# Recognition of an actinomycete ABC transporter by a helical minibinder

The target was an ABC transporter from Actinomycetota, possibly a single domain of the protein. The site combined helical and loop segments, with nonpolar side chains, a tyrosine and several arginines. A 66-residue minibinder faced it with two helices and their connecting loop.

Target sequence: MLHAHGVTKRYGAIRALDGFTLDVAAGEITGLVGHNGAGKSTFAEILTGVVAPDAGTVRIGGRPPGAARGDVGVAPQQIALYPAATAREHLRLFGGLAGLRRRALAAASAEVINDLRLGDFLDRRTGLLSGGQQRRVQAAIALLHRPGLLVMDEPTAGADPETRQSLLAVLRRRAADGCAVLYTTHYLPELGELGATIAVARQGRVIARGTGPELPGSLT

Starting binder: NKNYEILMKFVEAIKAIKELKKAYKDDDEDDEFYDELLEDALKIFRRFAEGDEELEKMFEEYLKKI

Folding the sequences together gives this model.
């Protein structure tokens, strides 16, 4: 599903990515682990088509990121919602922008509302929601159009246990249905709960791949 | 600044909706859907800019360009 090879990106003298190579299969959950500055955020920006790489190739479902944009869902680390809009308005706007209309939009919205338990605050402006509620809205937007690739950047940070479990369960179901998931977290036990394979990033490069038992603890 | 970033996000959303409307103009499923979506986006922006005449003026100027 995701194929990235030799991906390089410079910002002046800084090589944010320096031969970043990563494959994520359909139905695979890959935990992307590494310190800040390892290249995770830059790679996510390339996957969304916001930033072009300086070298290397990226294919999402066989297409470059710009052409594949409609098949990617992103839940970023920072809250990037319209604070004056309700959660319901977000689902309609972003679902419509993703090409869902009328019945398909209503059905997709109902599914993510149920899966992420948005009902109690669906008609409240997102600026008035807790951080955990805002993260659920972001996750719902990312899931809404049933993308072939999900990019989840620390989506459970600051979440209560029930919210975390709901999100992890949804991600496992979407992976079981064939979705490729790239999941970034500093809380490594979540990777075990997801059944994730691990990719260790350092200095703009993936330096190791495997499952938790297969990787030395010093690398994680 | 933050208000400017949000304004540009609205401008880009409005532009994208107009392009989708053009792409699906003759689709028999829903000729009106993108007009409704556009109105929803404009409603959200007006709620965001309420009481801020400068933001409203900037938004209208950008809308004339697209």

All structures and binding outcomes described here came from computation, and none was measured.

Initially, the binder's first helix lay against target Y82 and L97, while its acidic loop met target R101 and R102. Its second helix ran along the target surface from A84 to L105. Each variant was compared with the parent sequence, meaning the best design up to that point.

## 1. A16E

Assessed against the target, A16E was predicted to be level with the parent sequence. Binder A16, in the first helix, only grazed target L97, and glutamate did the same. The position seemed peripheral enough to accept a charge without gaining from it. The parent sequence was retained.

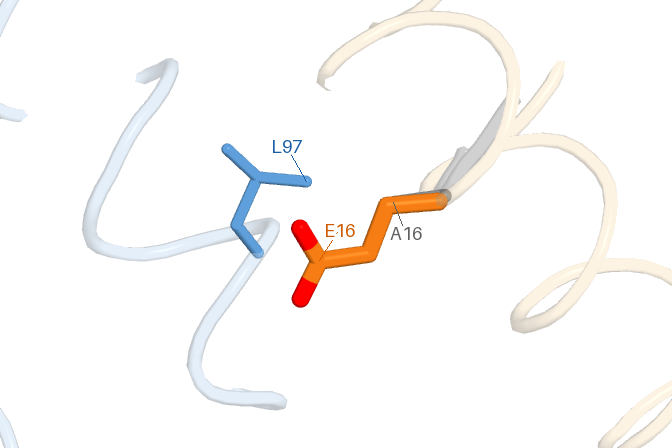
A16E near target L97, with the old side chain in gray, the new one in orange and the target in blue. These views use one predicted model apiece and draw its polar contacts as dashes; the description keeps to bonds found in a majority of the models.

## 2. A13H

In the A13H variant, predicted recognition of the target was better. The first-helix alanine had scarcely reached target Y82 and L97. Histidine packed against both, reached F94 and formed a hydrogen bond to Y82. Binder I6 also gained packing on Y82, and F10 a backbone hydrogen bond to it. The imidazole ring probably filled vacant space while offering the tyrosine a polar partner. This variant became the parent sequence.

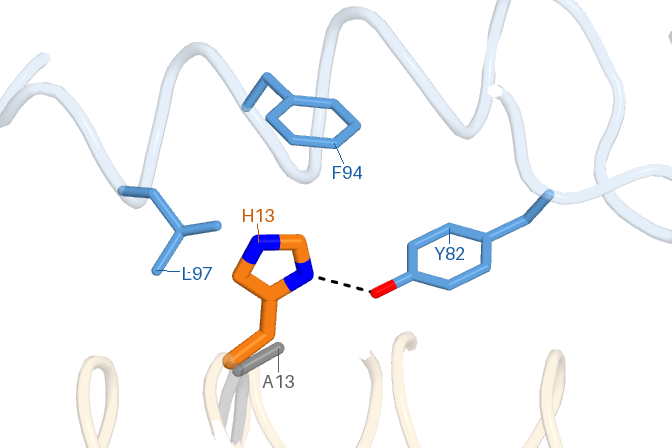
A13H with target Y82, F94 and L97.

## 3. E36Q/R47A

The modelled interface after E36Q/R47A was plausibly far less stable. In the second helix, binder E36 had formed salt bridges with target R92 and R102, whereas neutral glutamine merely brushed R92. Binder R47 had paired with target E89, hydrogen-bonded to the A84 backbone and packed against A84 and R125. Alanine kept only a faint contact with A84. A new salt bridge from binder E29 to target R102 apparently could not compensate. The loss could not be divided between the replacements, and both were discarded.

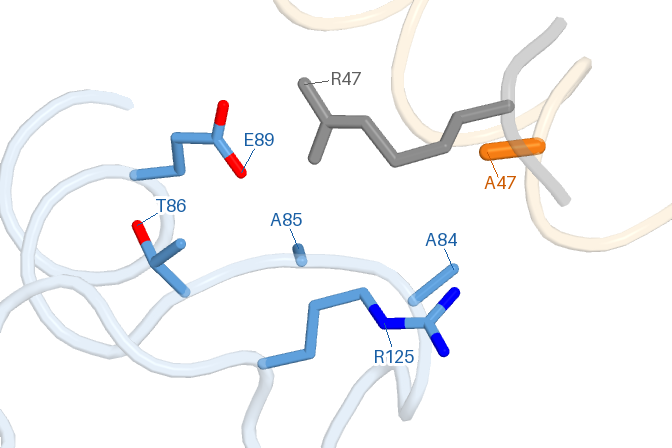
R47A with target A84, A85, T86, E89 and R125.

## 4. E29D

According to the model, E29D probably left affinity unchanged. In this parent sequence, the loop glutamate made only marginal contact with target R102. The shorter aspartate kept the charge but had no persistent partner. Little seemed to depend on this side chain's reach, and E29 was kept.

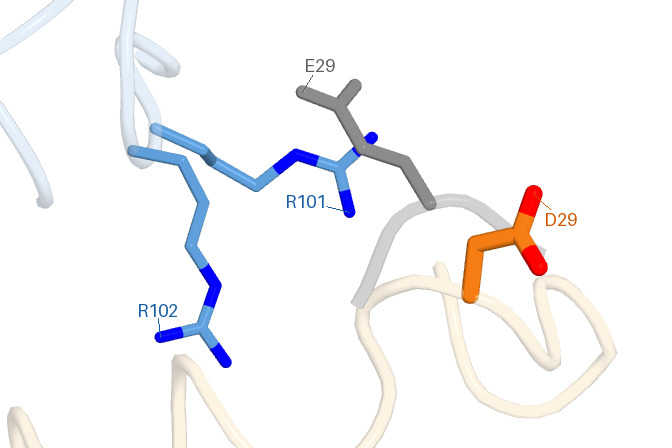
E29D near target R101 and R102.

## 5. I6V/F33L

By the model's reckoning, I6V/F33L was about as good a binder as the parent sequence. In the first helix, I6 had packed against target Y82 and P83, while valine only skimmed Y82. In the second, F33 had covered target G96, R101, R102 and L105, and leucine retained the two arginines. Binder K9 and F10 lost their backbone hydrogen bonds to Y82, while D30 gained one to the target R102 backbone. The smaller hydrophobic residues were tolerated together but not adopted.

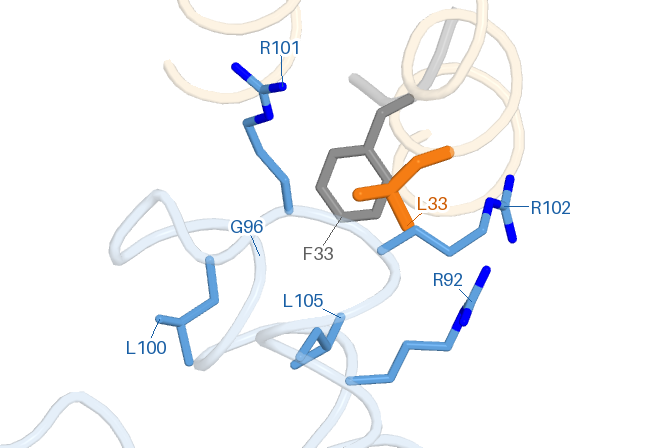
F33L with target R92, G96, L100, R101, R102 and L105.

## 6. I17F/K43M

For I17F/K43M, the computed change in binding was a large decrease. Binder I17, in the first helix, had lightly touched target L93 and L97. Phenylalanine packed against both and against G96. Position 43, in the second helix, remained at the fringe of target E89 as either lysine or methionine.

Elsewhere, binder F33 lost contact with G96, and K9 and F10 lost their backbone hydrogen bonds to Y82. The bulky ring may have disturbed the seating of the helices, although removal of the lysine's charge could also have contributed. Neither replacement was kept.

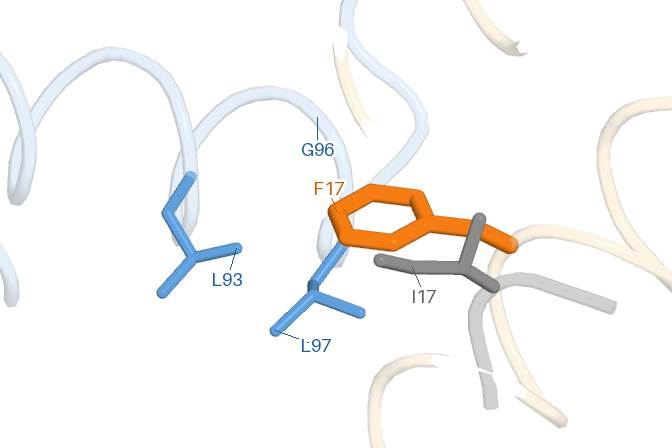
I17F with target L93, G96 and L97.

## 7. H13F

Evaluation of H13F placed its predicted binding far below that of the parent sequence. Phenylalanine preserved the histidine's packing on target Y82, F94 and L97 and added L93, but its side chain could not hydrogen-bond to Y82. Binder I6, K9 and F10 also lost interactions with that tyrosine. Since both alanine and phenylalanine fared worse, the position appeared to favor a compact ring with a polar edge. H13 remained.

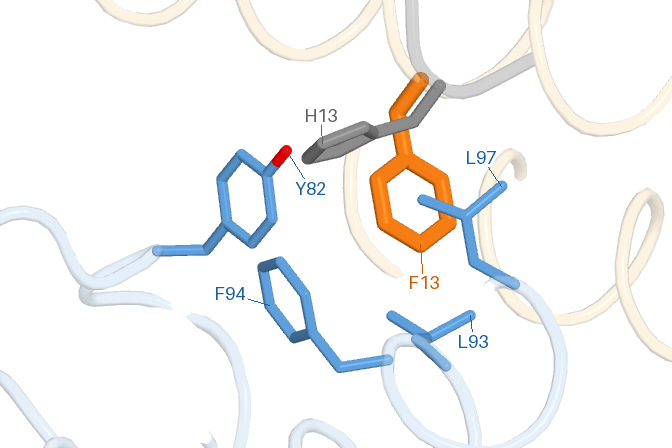
H13F with target Y82, L93, F94 and L97.

## 8. L37D

In the L37D variant, predicted recognition was much poorer. Binder L37, in the second helix, had rested against target R92 and G96. With aspartate, the complex could not be modelled reliably, so no new contacts could be assigned. Despite the nearby arginine, a carboxylate probably suited this largely nonpolar patch poorly, being costly to strip of water. Leucine was retained.

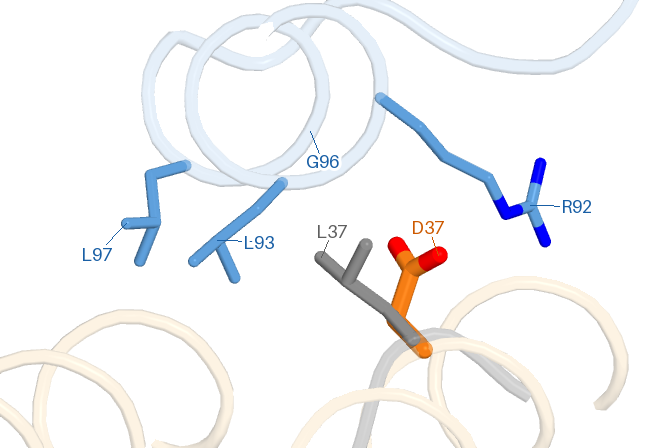
L37D, with the variant superposed on the earlier design's pose, beside target R92, L93, G96 and L97.

## 9. K9E/D27S

After K9E/D27S, the modelled interface was plausibly more stable. Binder K9, in the first helix, had packed against target Y82 and hydrogen-bonded to it through the backbone. Glutamate made a side-chain hydrogen bond instead. In the loop, serine gave up the salt bridge from D27 to target R101 and found no lasting partner. Binder I6 lost its packing on target P83, and F10 its backbone hydrogen bond to Y82.

A carboxylate is a good acceptor for a tyrosine hydroxyl, which may explain the gain, but neither replacement was tested alone. Both passed into the new parent sequence.

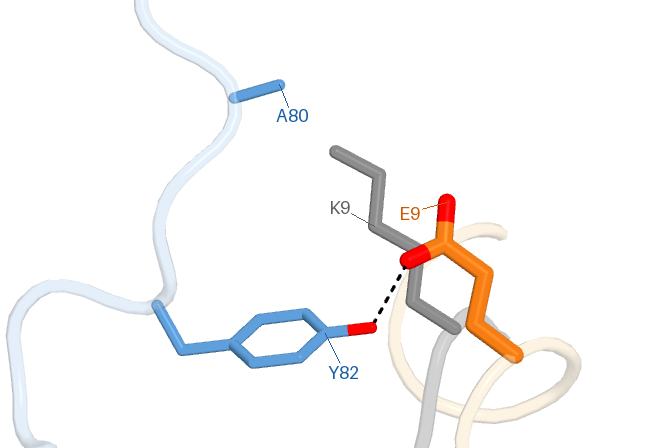
K9E with target A80 and Y82.

## 10. I14V/I17L

The model indicated that I14V/I17L probably lowered affinity. Binder position 14, in the first helix, had no regular target contact before or after. At position 17, isoleucine now packed against target L97, and leucine did too. Binder E9, however, lost its hydrogen bond to Y82, while F33 and Y34 lost packing on G96 and R101, respectively. New contacts from binder Y24 to target G99 and from D30 to R101 seemed insufficient to offset this. The pair was discarded.

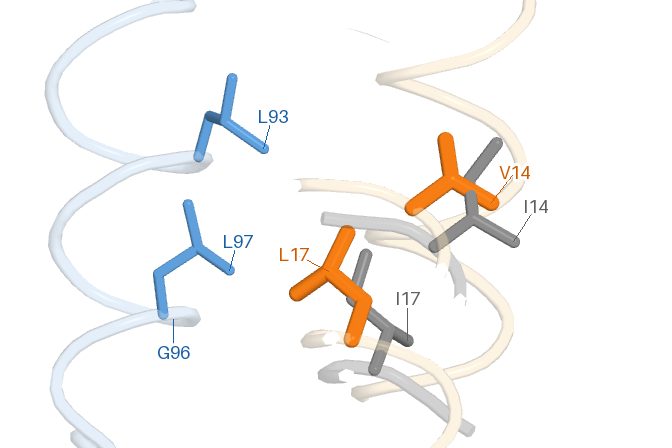
I14V/I17L with target L93, G96 and L97.

## 11. E29D

Applied to the new parent sequence, E29D gave a binder that the model judged about equally good. Neither acidic residue engaged the target consistently from this loop position. Binder H13 lost its packing on target Y82 without an evident penalty. The parent sequence stood.

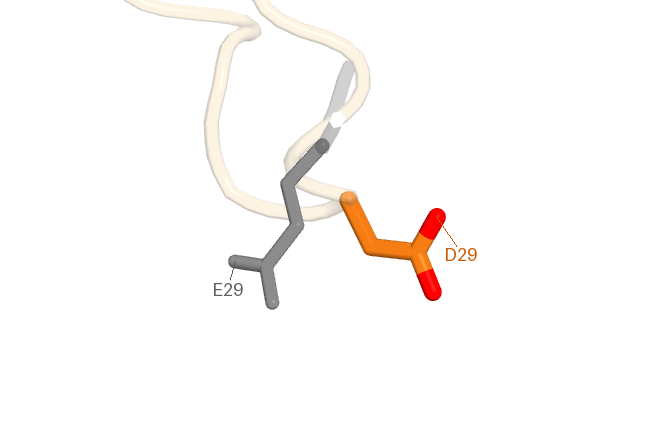
E29D, with the old binder superposed on the new pose and no target residue close enough to be drawn.

## 12. F10I/F48I

With F10I/F48I, computed binding decreased. Binder F10, in the first helix, had packed against target Y82, and isoleucine lost that contact. In the second helix, F48 had hardly touched target A84, whereas I48 packed against Y82. The new aliphatic contact may have been a poor substitute for the aromatic one, though either replacement could also have altered the binder's own core. Both phenylalanines were kept.

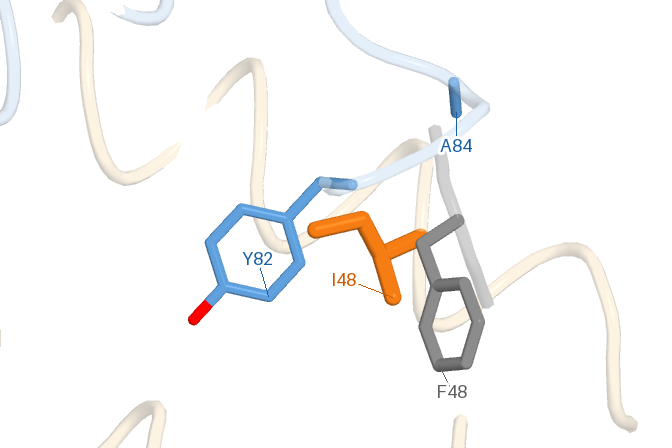
F48I with target Y82 and A84.

## 13. I17L

On its own, I17L ranked below the parent sequence in predicted binding. Both isomers packed against target L97, but binder E9 exchanged its side-chain hydrogen bond to Y82 for a backbone bond and packing. Leucine's different branching may have shifted the first helix subtly. This replacement was therefore sufficient for a predicted loss without I14V, and it was not adopted.

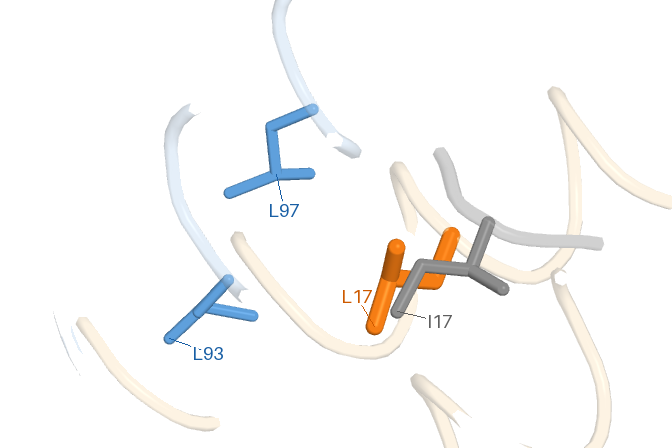
I17L with target L93 and L97.

## 14. D31N/F33L

Predicted recognition was intact in the D31N/F33L variant. Binder D31, in the loop, had formed salt bridges with target R101 and R102, and asparagine had no stable contact. L33 kept the phenylalanine's packing on R101, R102 and L105, but not on G96. Meanwhile, binder E29 formed a salt bridge with target R103 and packed on R102, and D30 packed on R101. Neighboring acidic residues thus seemed able to cover for D31. The parent sequence was unchanged.

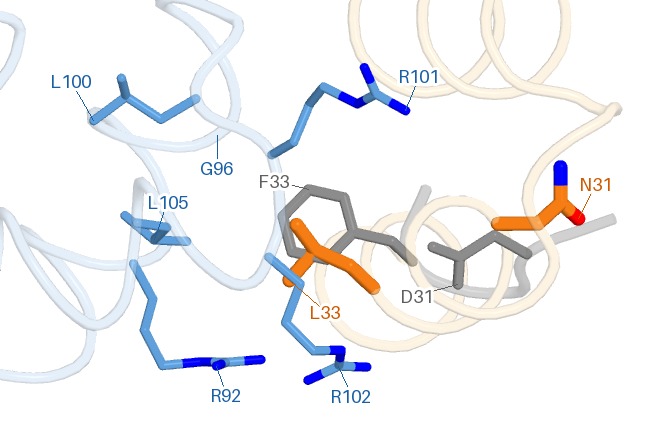
D31N/F33L with target R92, G96, L100, R101, R102 and L105.

## 15. I17L/E29D

The modelled interface after I17L/E29D was plausibly less stable. L17 still packed against target L97, and loop position 29 remained without a steady partner. Binder E9 again traded its side-chain hydrogen bond to Y82 for backbone bonding and packing, while F48 gained contact with target P83. Given the results for each replacement alone, I17L was the likely cause. The variant was set aside.

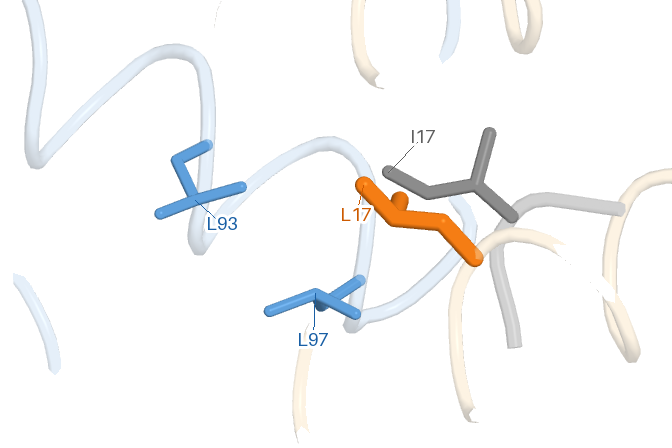
I17L with target L93 and L97.

## What the target favored

The best design carried K9E/A13H/D27S. It was predicted to bind better than the starting design, with a confidently modelled interface.

Final binder: NKNYEILMEFVEHIKAIKELKKAYKDSDEDDEFYDELLEDALKIFRRFAEGDEELEKMFEEYLKKI

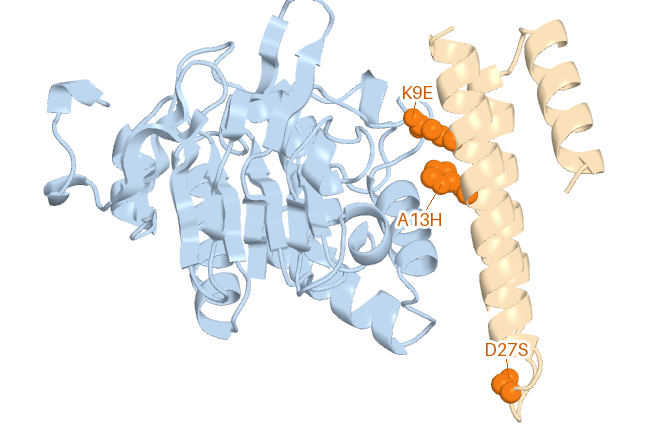
The final complex, with the target in pale blue, the binder in pale orange and side chains that differ from the start as orange spheres.

Around target Y82, the predictions favored hydrogen-bonding partners alongside aromatic packing. Histidine at binder position 13 was the clearest preference. Glutamate at 9 and phenylalanine at 10 were supported only by paired replacements. Against target L97, isoleucine suited position 17, and beside R92 and G96, nonpolar leucine suited position 37.

The predictions also favored keeping the second helix's charge pairs, with binder E36 facing target R92 and R102 and binder R47 facing E89. Binder D40 paired with R92 as well but was never varied. Positions 6 and 33 tolerated smaller hydrophobic residues, and position 16 and the acidic loop allowed some latitude.

The changes to avoid, on these predictions, were phenylalanine at 13, leucine at 17, aspartate at 37, and the pairs E36Q/R47A, I17F/K43M and F10I/F48I. Extra hydrophobic contact was no guarantee of better predicted binding, and shape and polar complementarity appeared to matter more.